# Nanobody mutations at the surface of a glyoxalase family protein

The target is a bacterial glyoxalase/bleomycin resistance/extradiol dioxygenase family protein.

Target sequence: MPDRQLFINLPVSSLDRSVKFFKELGFEFVSELTNETAACMSISGSAFAMLVSNSRFSDFTPKIICNARERCEAIIAVSADSKEEVDALYDKAMALGASKVRDPEDHAFMYGRSFNDLDGHVWEVFWMDLPD

Starting nanobody, numbered sequentially along the chain: QVQLQESGGGLVQPGGSLRLSCAASGTSLNIYGMGWYRQAPGKERELVASIGFYDITKYAESVEGRFTISRDNVKNTLYLQMNSLKPEDTAMYYCRDIFRKSWGQGTQVTVSS

Modelled complex:
């Protein structure tokens, strides 16, 4: 199977605000690919989110940009190393202005929590106890 | 494995222009992250310009307005147009695939009166 890189492009209403939110939440950014209209956020070694200002994002699609505060097209799930990290990330997101999506999912093999970021994009942070 | 080969360097007078090329082989240019870097003697390698998806670009402050990064995906080639060259632009210039962390061998640019 090819070793692919994943880039998810997300429209944001305020790039500076979103960059601050995700930096304070603990995500790193690729400074070489960050300017006034777009920022490259590292999720893992091969997965990235491009945060792109709404005006710049509209240059690349004829479609109307989705208002993520009203409509949900996708949920972005990122893993954590423990249940404690899930809670720490979620609590920090809430302190930074995120909002609740639903109650935590707490199962014997999996623990997850979901929040809306400042633009309404849905993120899930989860831990999964999988045998290697 | 991507292989990157720079060309177009040389000796030029202050105020002159050069166009650097970086030909990629083995795979296509990475549309999300290609860059030009430079290293002057005794200095660390520094980013000069980068280009990503949607042609989103970034320039070092020292070259903004003078240098232009571009690419031709049909020719699988990255370019750096360098105008109004100054002696401080003298360096070995390198092409990089930012996400694959691959480097070219470099091409020398020398700006001297």
């Amino acid at each position: 199977m090819p070793d692919r890189q994943l880039f998810i492009n997300l429209p944001v209403s305020s790039l500076d605000r979103s960059v601050k939110f995700f930096k304070e939440l603990g995500f790193e950014f690729v400074s070489e690919l960050t300017n006034e209209t777009a920022a490259c956020m590292s999720i893992s070694g091969s997965a990235f989110a491009m945060l792109v200002s709404n005006s710049r994002f509209s240059d690349f699609t004829p479609k109307i940009i989705c208002n993520a505060r009203e409509r949900c097209e996708a949920i972005i799930a990122v893993s954590a190393d423990s249940k404690e990290e899930v809670d720490a990330l979620y609590d920090k997101a809430m302190a930074l202005g995120a909002s609740k999506v639903r109650d935590p999912e707490d199962h014997a093999f999996m623990y997850g929590r979901s929040f809306n970021d400042l633009d309404g994009h849905v993120w899930e942070v989860f831990w999964m106890d999988l045998p290697d | 494995q991507v292989q990157l080969q720079e060309s177009g360097g040389g000796l030029v007078q202050p105020g002159g222009s050069l166009r650097l090329s970086c030909a990629a082989s083995g795979t296509s240019l990475n549309i999300y992250g290609m860059g030009w870097y430079r290293q002057a003697p005794g200095k660390e390698r520094e980013l000069v310009a980068s280009i990503g998806f949607y042609d989103i670009t970034k320039y070092a402050e020292s070259v903004e307005g003078r240098f232009t990064i571009s690419r031709d995906n049909v020719k699988n080639t990255l370019y750096l147009q360098m105008n109004s060259l100054k002696p401080e632009d003298t360096a070995m210039y390198y092409c990089r695939d930012i996400f694959r962390k691959s480097w070219g061998q470099g091409t020398q640019v020398t700006v001297s009166s």

All structures and binding effects described here are computed predictions, and none is an experimental measurement.

## CDR3 and CDR1 near target F7

The first variant changes F to I at position 99, in CDR3, and is predicted to be neutral. Binder F99 lies against target Q5, F7, L33, C40 and F48, and its backbone hydrogen-bonds to Q5. Isoleucine gives up that bond and the C40 contact, while binder I98 gains contact with target E32. A smaller hydrophobic side chain apparently covers enough of this largely nonpolar patch. F99 is retained.

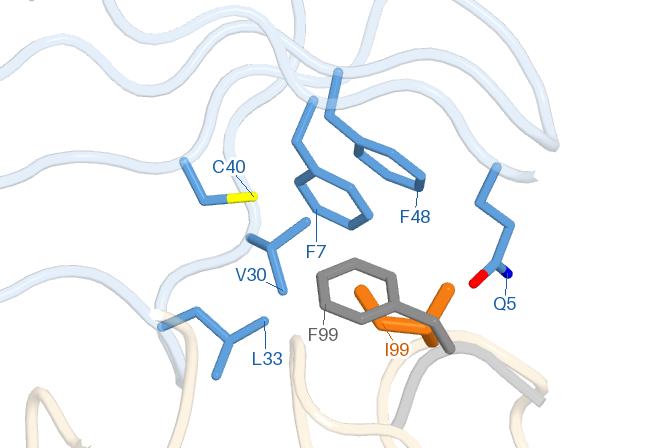
F to I at position 99, with the old side chain in gray, the new one in orange, and target Q5, F7, V30, L33, C40 and F48 in blue. The close-ups each come from a single predicted structure, whose polar contacts are dashed; a bond that most other predictions lack is treated as absent in the text.

G to T at position 33, in CDR1, leaves predicted binding about the same. Glycine only grazes target L33, whereas threonine rests against both F7 and L33. However, binder N30 loses its hydrogen bond to target Q5, and binder Y32 loses its bond to target N9 and its contact with M50. The gains and losses may cancel, and the mutation is not adopted.

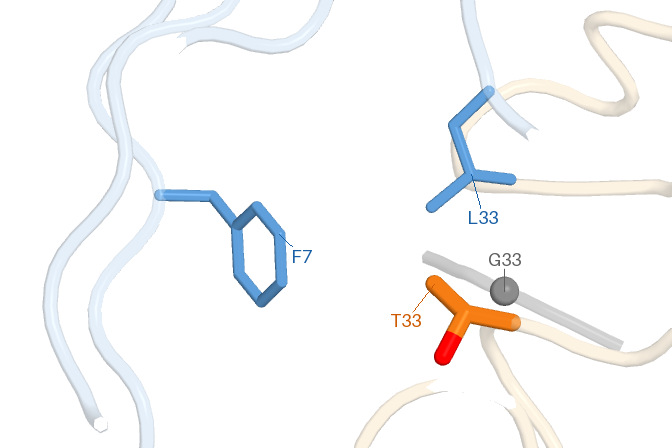
G to T at position 33, beside target F7 and L33.

A variant combining N to H at position 30, in CDR1, with I to M at position 56, in CDR2, is predicted to bind better. Histidine preserves the hydrogen bond to target Q5 and adds ring contact with F7. The longer, flexible methionine reaches target N35 as well as A38. Binder Y54 and K58 also gain hydrogen bonds to the target backbone, at F60 and T34 respectively. Either mutation could account for the gain, and both enter the working design.

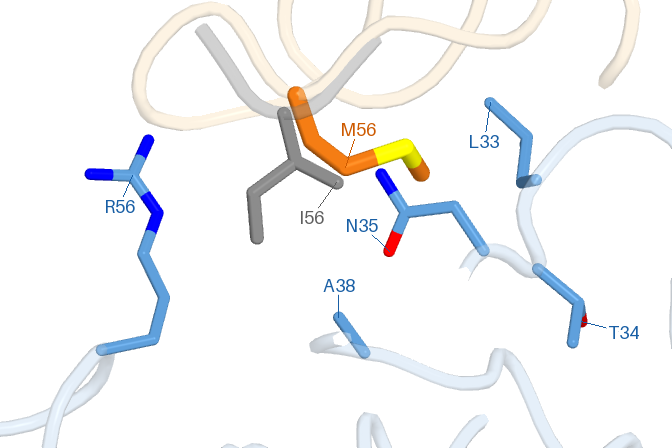
I to M at position 56, with target L33, T34, N35, A38 and R56.

## Contacts around target N9, E32 and F60

With F to R at position 53 and Y to F at position 54, both in CDR2, the nanobody is expected to be a stronger binder. Binder F53 only brushes target N9, and arginine makes no lasting contact. At position 54, the hydrogen bond to the backbone of target F60 disappears, but the ring now meets target N9 and V52 as well as F60, and the backbone bond to R56 persists. Binder K58 loses its bond to target T34. Removing the hydroxyl may let the ring settle more closely, although R53 could also contribute. Both mutations are carried forward.

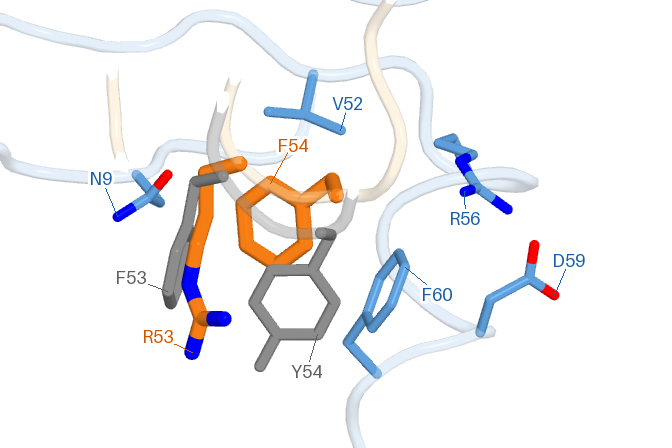
Y to F at position 54 and F to R at position 53, with target N9, V52, R56, D59 and F60.

Pairing Y to F at position 32, in CDR1, with I to L at position 98, in CDR3, is predicted to be strongly deleterious. In the working design, Y32 lies against target F7 and M50 and hydrogen-bonds to N9, while I98 touches target L33. The variant cannot be placed reliably on the target, so its contacts are unknown. The missing hydroxyl, the altered branching at position 98, or both may be responsible. Neither mutation is kept.

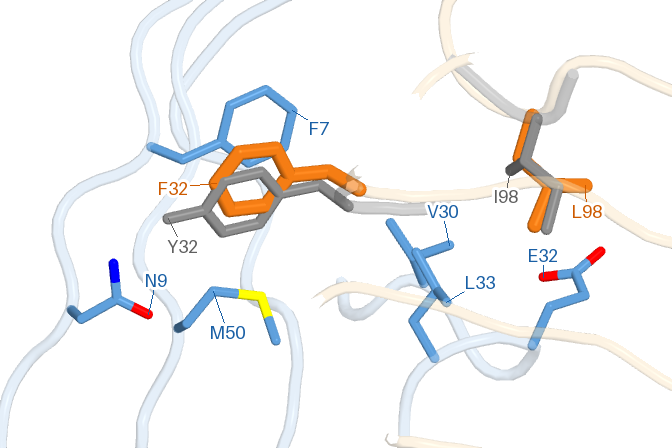
Y to F at position 32 and I to L at position 98, with target F7, N9, L33 and M50 among the residues shown.

Two CDR2 mutations, S to T at position 50 and D to A at position 55, are together predicted to be neutral. Threonine maintains the hydrogen bond to the backbone of target E32 and adds packing against that residue. Alanine removes a salt bridge to target R56 and only skims R56 and F60. The salt bridge may be worth little, or the added packing may offset its loss. The working design is unchanged.

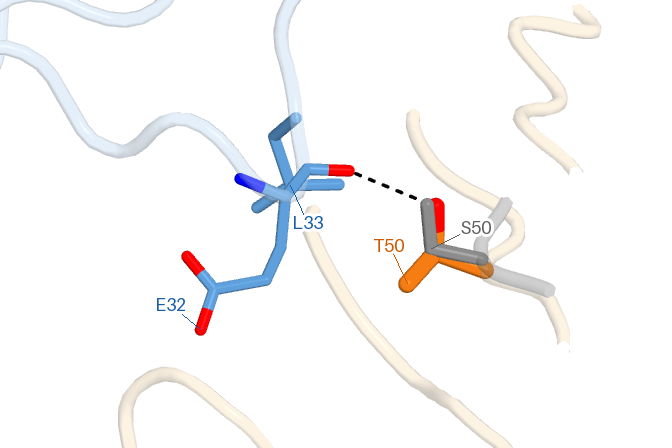
S to T at position 50, next to target E32 and L33.

## Binder rings facing the target's strands and helix

The variant with Y to L at position 32 and F to I at position 54 is predicted to bind worse. Leucine loses the tyrosine's contacts with target F7, N9 and M50 and merely grazes Q5. Isoleucine still meets target V52 and F60, but not N9. Binder H30 also disengages from target Q5 and F7, and binder F99 loses its backbone bond to Q5. One or both of the replaced rings may therefore help seat neighboring residues, and both are retained.

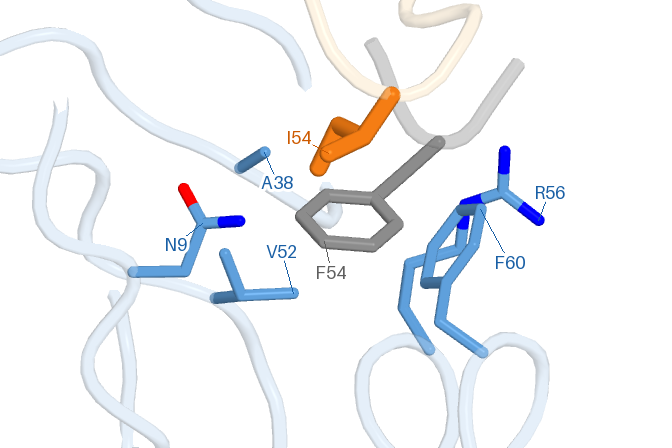
F to I at position 54, with target N9, A38, V52, R56 and F60.

F to W at position 99 is expected to give a weaker binder. Tryptophan keeps the contacts with target F7, L33, C40 and F48 and adds V30, but the backbone hydrogen bond to Q5 is lost. Isoleucine loses the same bond without penalty in the starting design, so a poor fit of the bulkier ring is a more plausible explanation. The working design keeps F99.

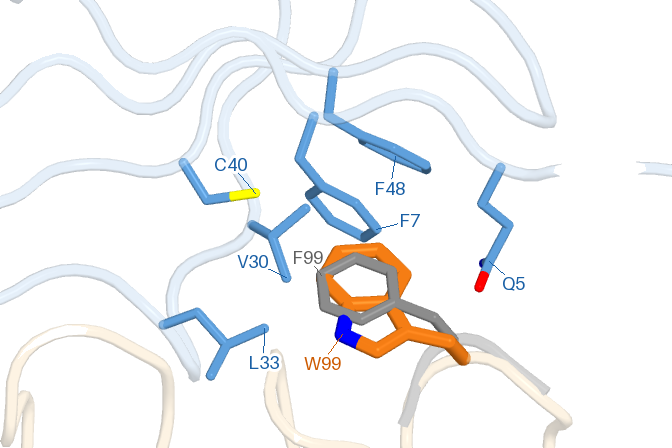
F to W at position 99, among target Q5, F7, V30, L33, C40 and F48.

Changing H to F at position 30 and F to V at position 54 yields a variant predicted to bind far worse. No dependable arrangement of the complex emerges, so any explanation rests on the old contacts. A phenylalanine side chain cannot hydrogen-bond to target Q5 as histidine can, and valine is probably too short to span target N9, V52 and F60. The variant is set aside.

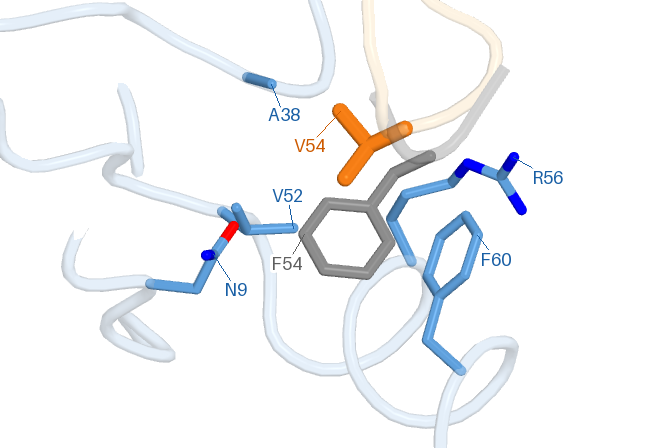
F to V at position 54, with target N9, A38, V52, R56 and F60.

H to N at position 30 and F to Y at position 54, which restore the starting residues, are jointly predicted to be deleterious. Asparagine bonds to target Q5 but misses F7. Tyrosine keeps the backbone bond to target R56 and the contact with F60, but leaves N9 and V52. Since binder R53 and M56 remain, this suggests that H30, F54 or both contribute to the earlier gains, and both stay.

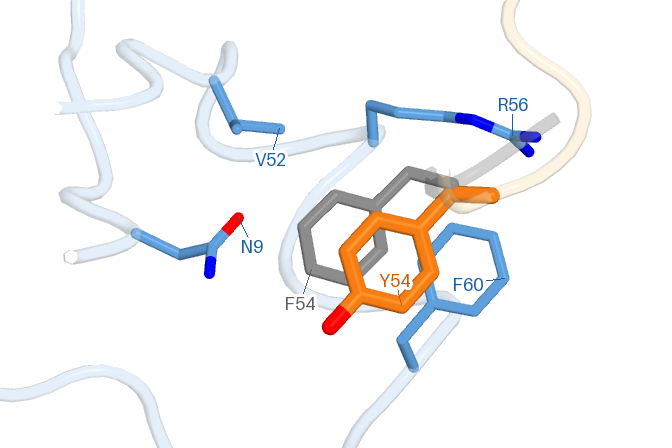
F to Y at position 54, near target N9, V52, R56 and F60.

When F to E at position 54 accompanies F to I at position 99, the nanobody is expected to be a much weaker binder. Glutamate retains the backbone bond to target R56 and touches F60, but loses N9 and V52. Isoleucine again gives up target C40 and the bond to Q5. Because I99 alone is tolerated, albeit in the starting design, the likelier cause is a charged group replacing a ring beside target V52 and F60. Neither mutation is adopted.

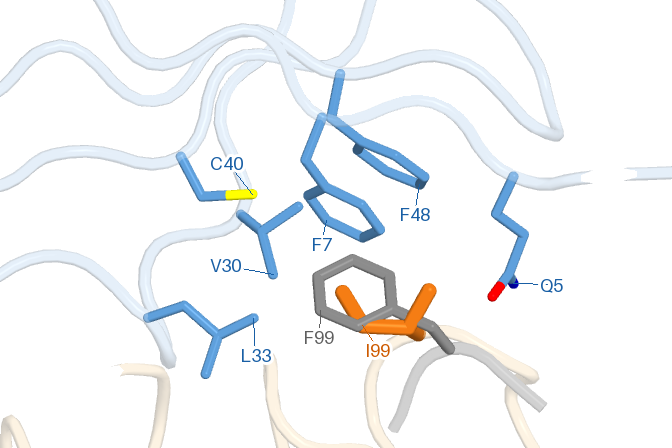
F to I at position 99, with target Q5, F7, V30, L33, C40 and F48.

## The CDR1 edge and the CDR2 contact surface

I to D at position 31, in CDR1, is predicted to be beneficial. Neither residue makes sustained contact with the target, so direct contacts do not explain the result. Elsewhere, binder Y32 gains packing against target N9, and binder F54 against target R56 and F57. Aspartate may suit a solvent-facing position better or subtly shift the loop. D31 joins the working design.

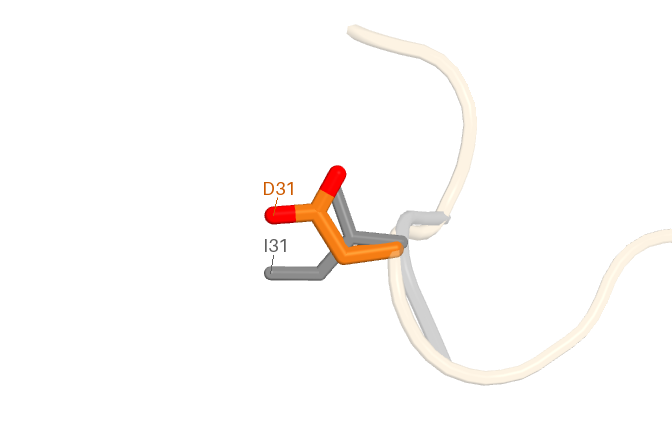
I to D at position 31, with no target residue near enough to be drawn.

With F to M at position 54 as its only mutation, the next variant is predicted to bind worse. Methionine preserves the backbone bond to target R56 and touches D59 and F60, but loses the packing against N9, V52, R56 and F57. Binder R53 gains contact with target F60, while binder Y32 and M56 lose packing against target N9 and T34, respectively. Hydrophobicity alone seems insufficient here, and a flat ring probably fits better. F54 is retained.

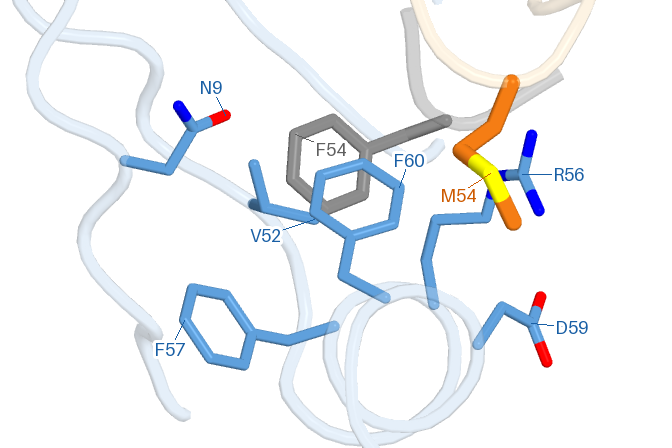
F to M at position 54, with target N9, V52, R56, F57, D59 and F60.

F to Y at position 54 together with I to K at position 98 is predicted to be strongly deleterious. Tyrosine adds a hydrogen bond to target N9 but loses packing against R56 and F57. Lysine leaves target L33 for V30 and forms a salt bridge with E32, while binder D55 forms one with target R56. The new polar interactions may not repay the lost nonpolar packing and the cost of removing water from polar groups. The mutations' separate effects are unresolved, and neither is kept.

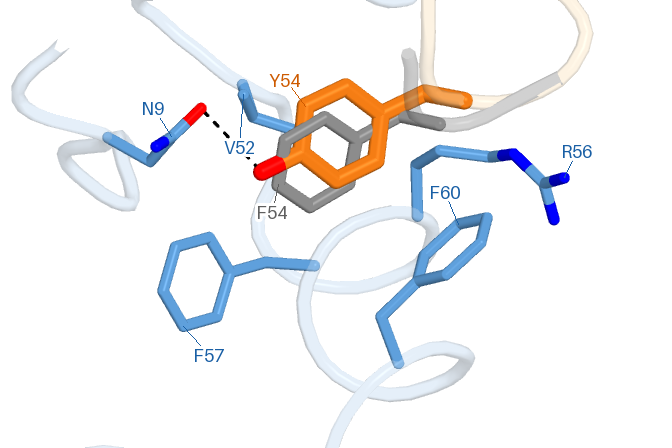
F to Y at position 54, with target N9, V52, R56, F57 and F60.

A variant carrying F to V at position 54 and M to W at position 56 is expected to be a weaker binder. Valine keeps only the backbone bond to target R56 and the contact with F60. Tryptophan covers target L33, T34 and N35, as methionine does in the working design, and adds A38 along with hydrogen bonds to N35 and T37. The backbone of binder R53 gains a bond to target R56, but binder Y32 and K58 lose packing against target N9 and E32, respectively. Losing the ring at position 54 may outweigh the additions. The working design stays as it is.

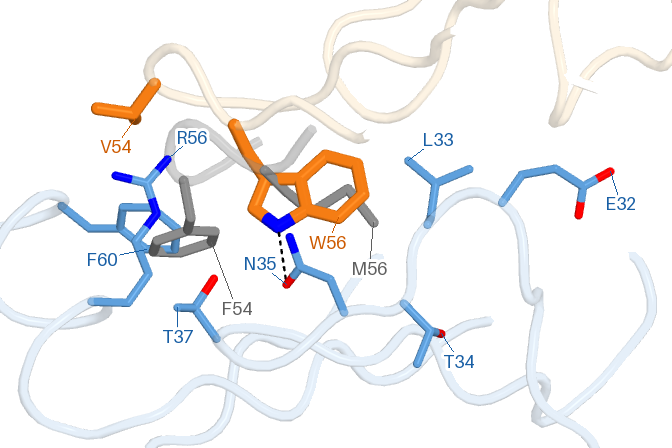
M to W at position 56 and F to V at position 54, with target residues including L33, T34, N35, T37, R56 and F60.

## The interface as a whole

The best design carries H30, D31, R53, F54 and M56. It is predicted to bind far better than the starting nanobody, with moderate confidence in the modelled interface.

Final sequence: QVQLQESGGGLVQPGGSLRLSCAASGTSLHDYGMGWYRQAPGKERELVASIGRFDMTKYAESVEGRFTISRDNVKNTLYLQMNSLKPEDTAMYYCRDIFRKSWGQGTQVTVSS

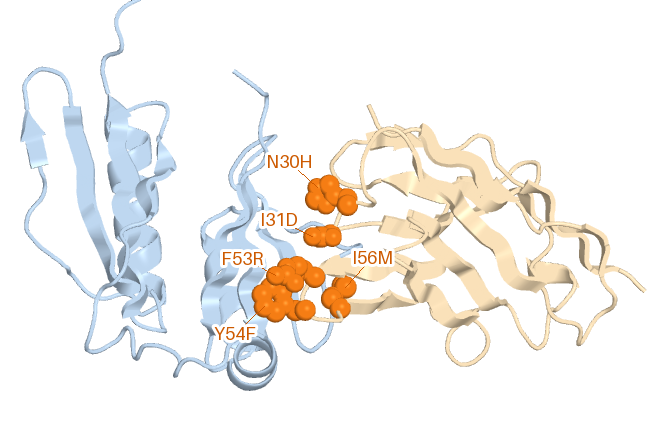
The final complex, with the target in pale blue, the binder in pale orange, and side chains that differ from the start as orange spheres.

The predictions favor phenylalanine at binder position 54, against target N9, V52 and the helical residues R56, F57 and F60. Every variant replacing it fares worse, although only methionine is tested alone. Around target F7, they favor H30 and Y32, rings that also form hydrogen bonds, and a hydrophobic residue at position 99 no larger than phenylalanine. Binder I98 is best retained against target L33, though it is changed only alongside other mutations.

Along the target loop from S31 to N35, the favored design uses M56 and L47 for packing and Y37, S50, T57 and K58 for hydrogen bonds. Just outside the interface, the predictions prefer aspartate to isoleucine at binder position 31. They argue against small or charged residues at position 54, tryptophan at position 99, and giving up close nonpolar packing for extra hydrogen bonds or salt bridges.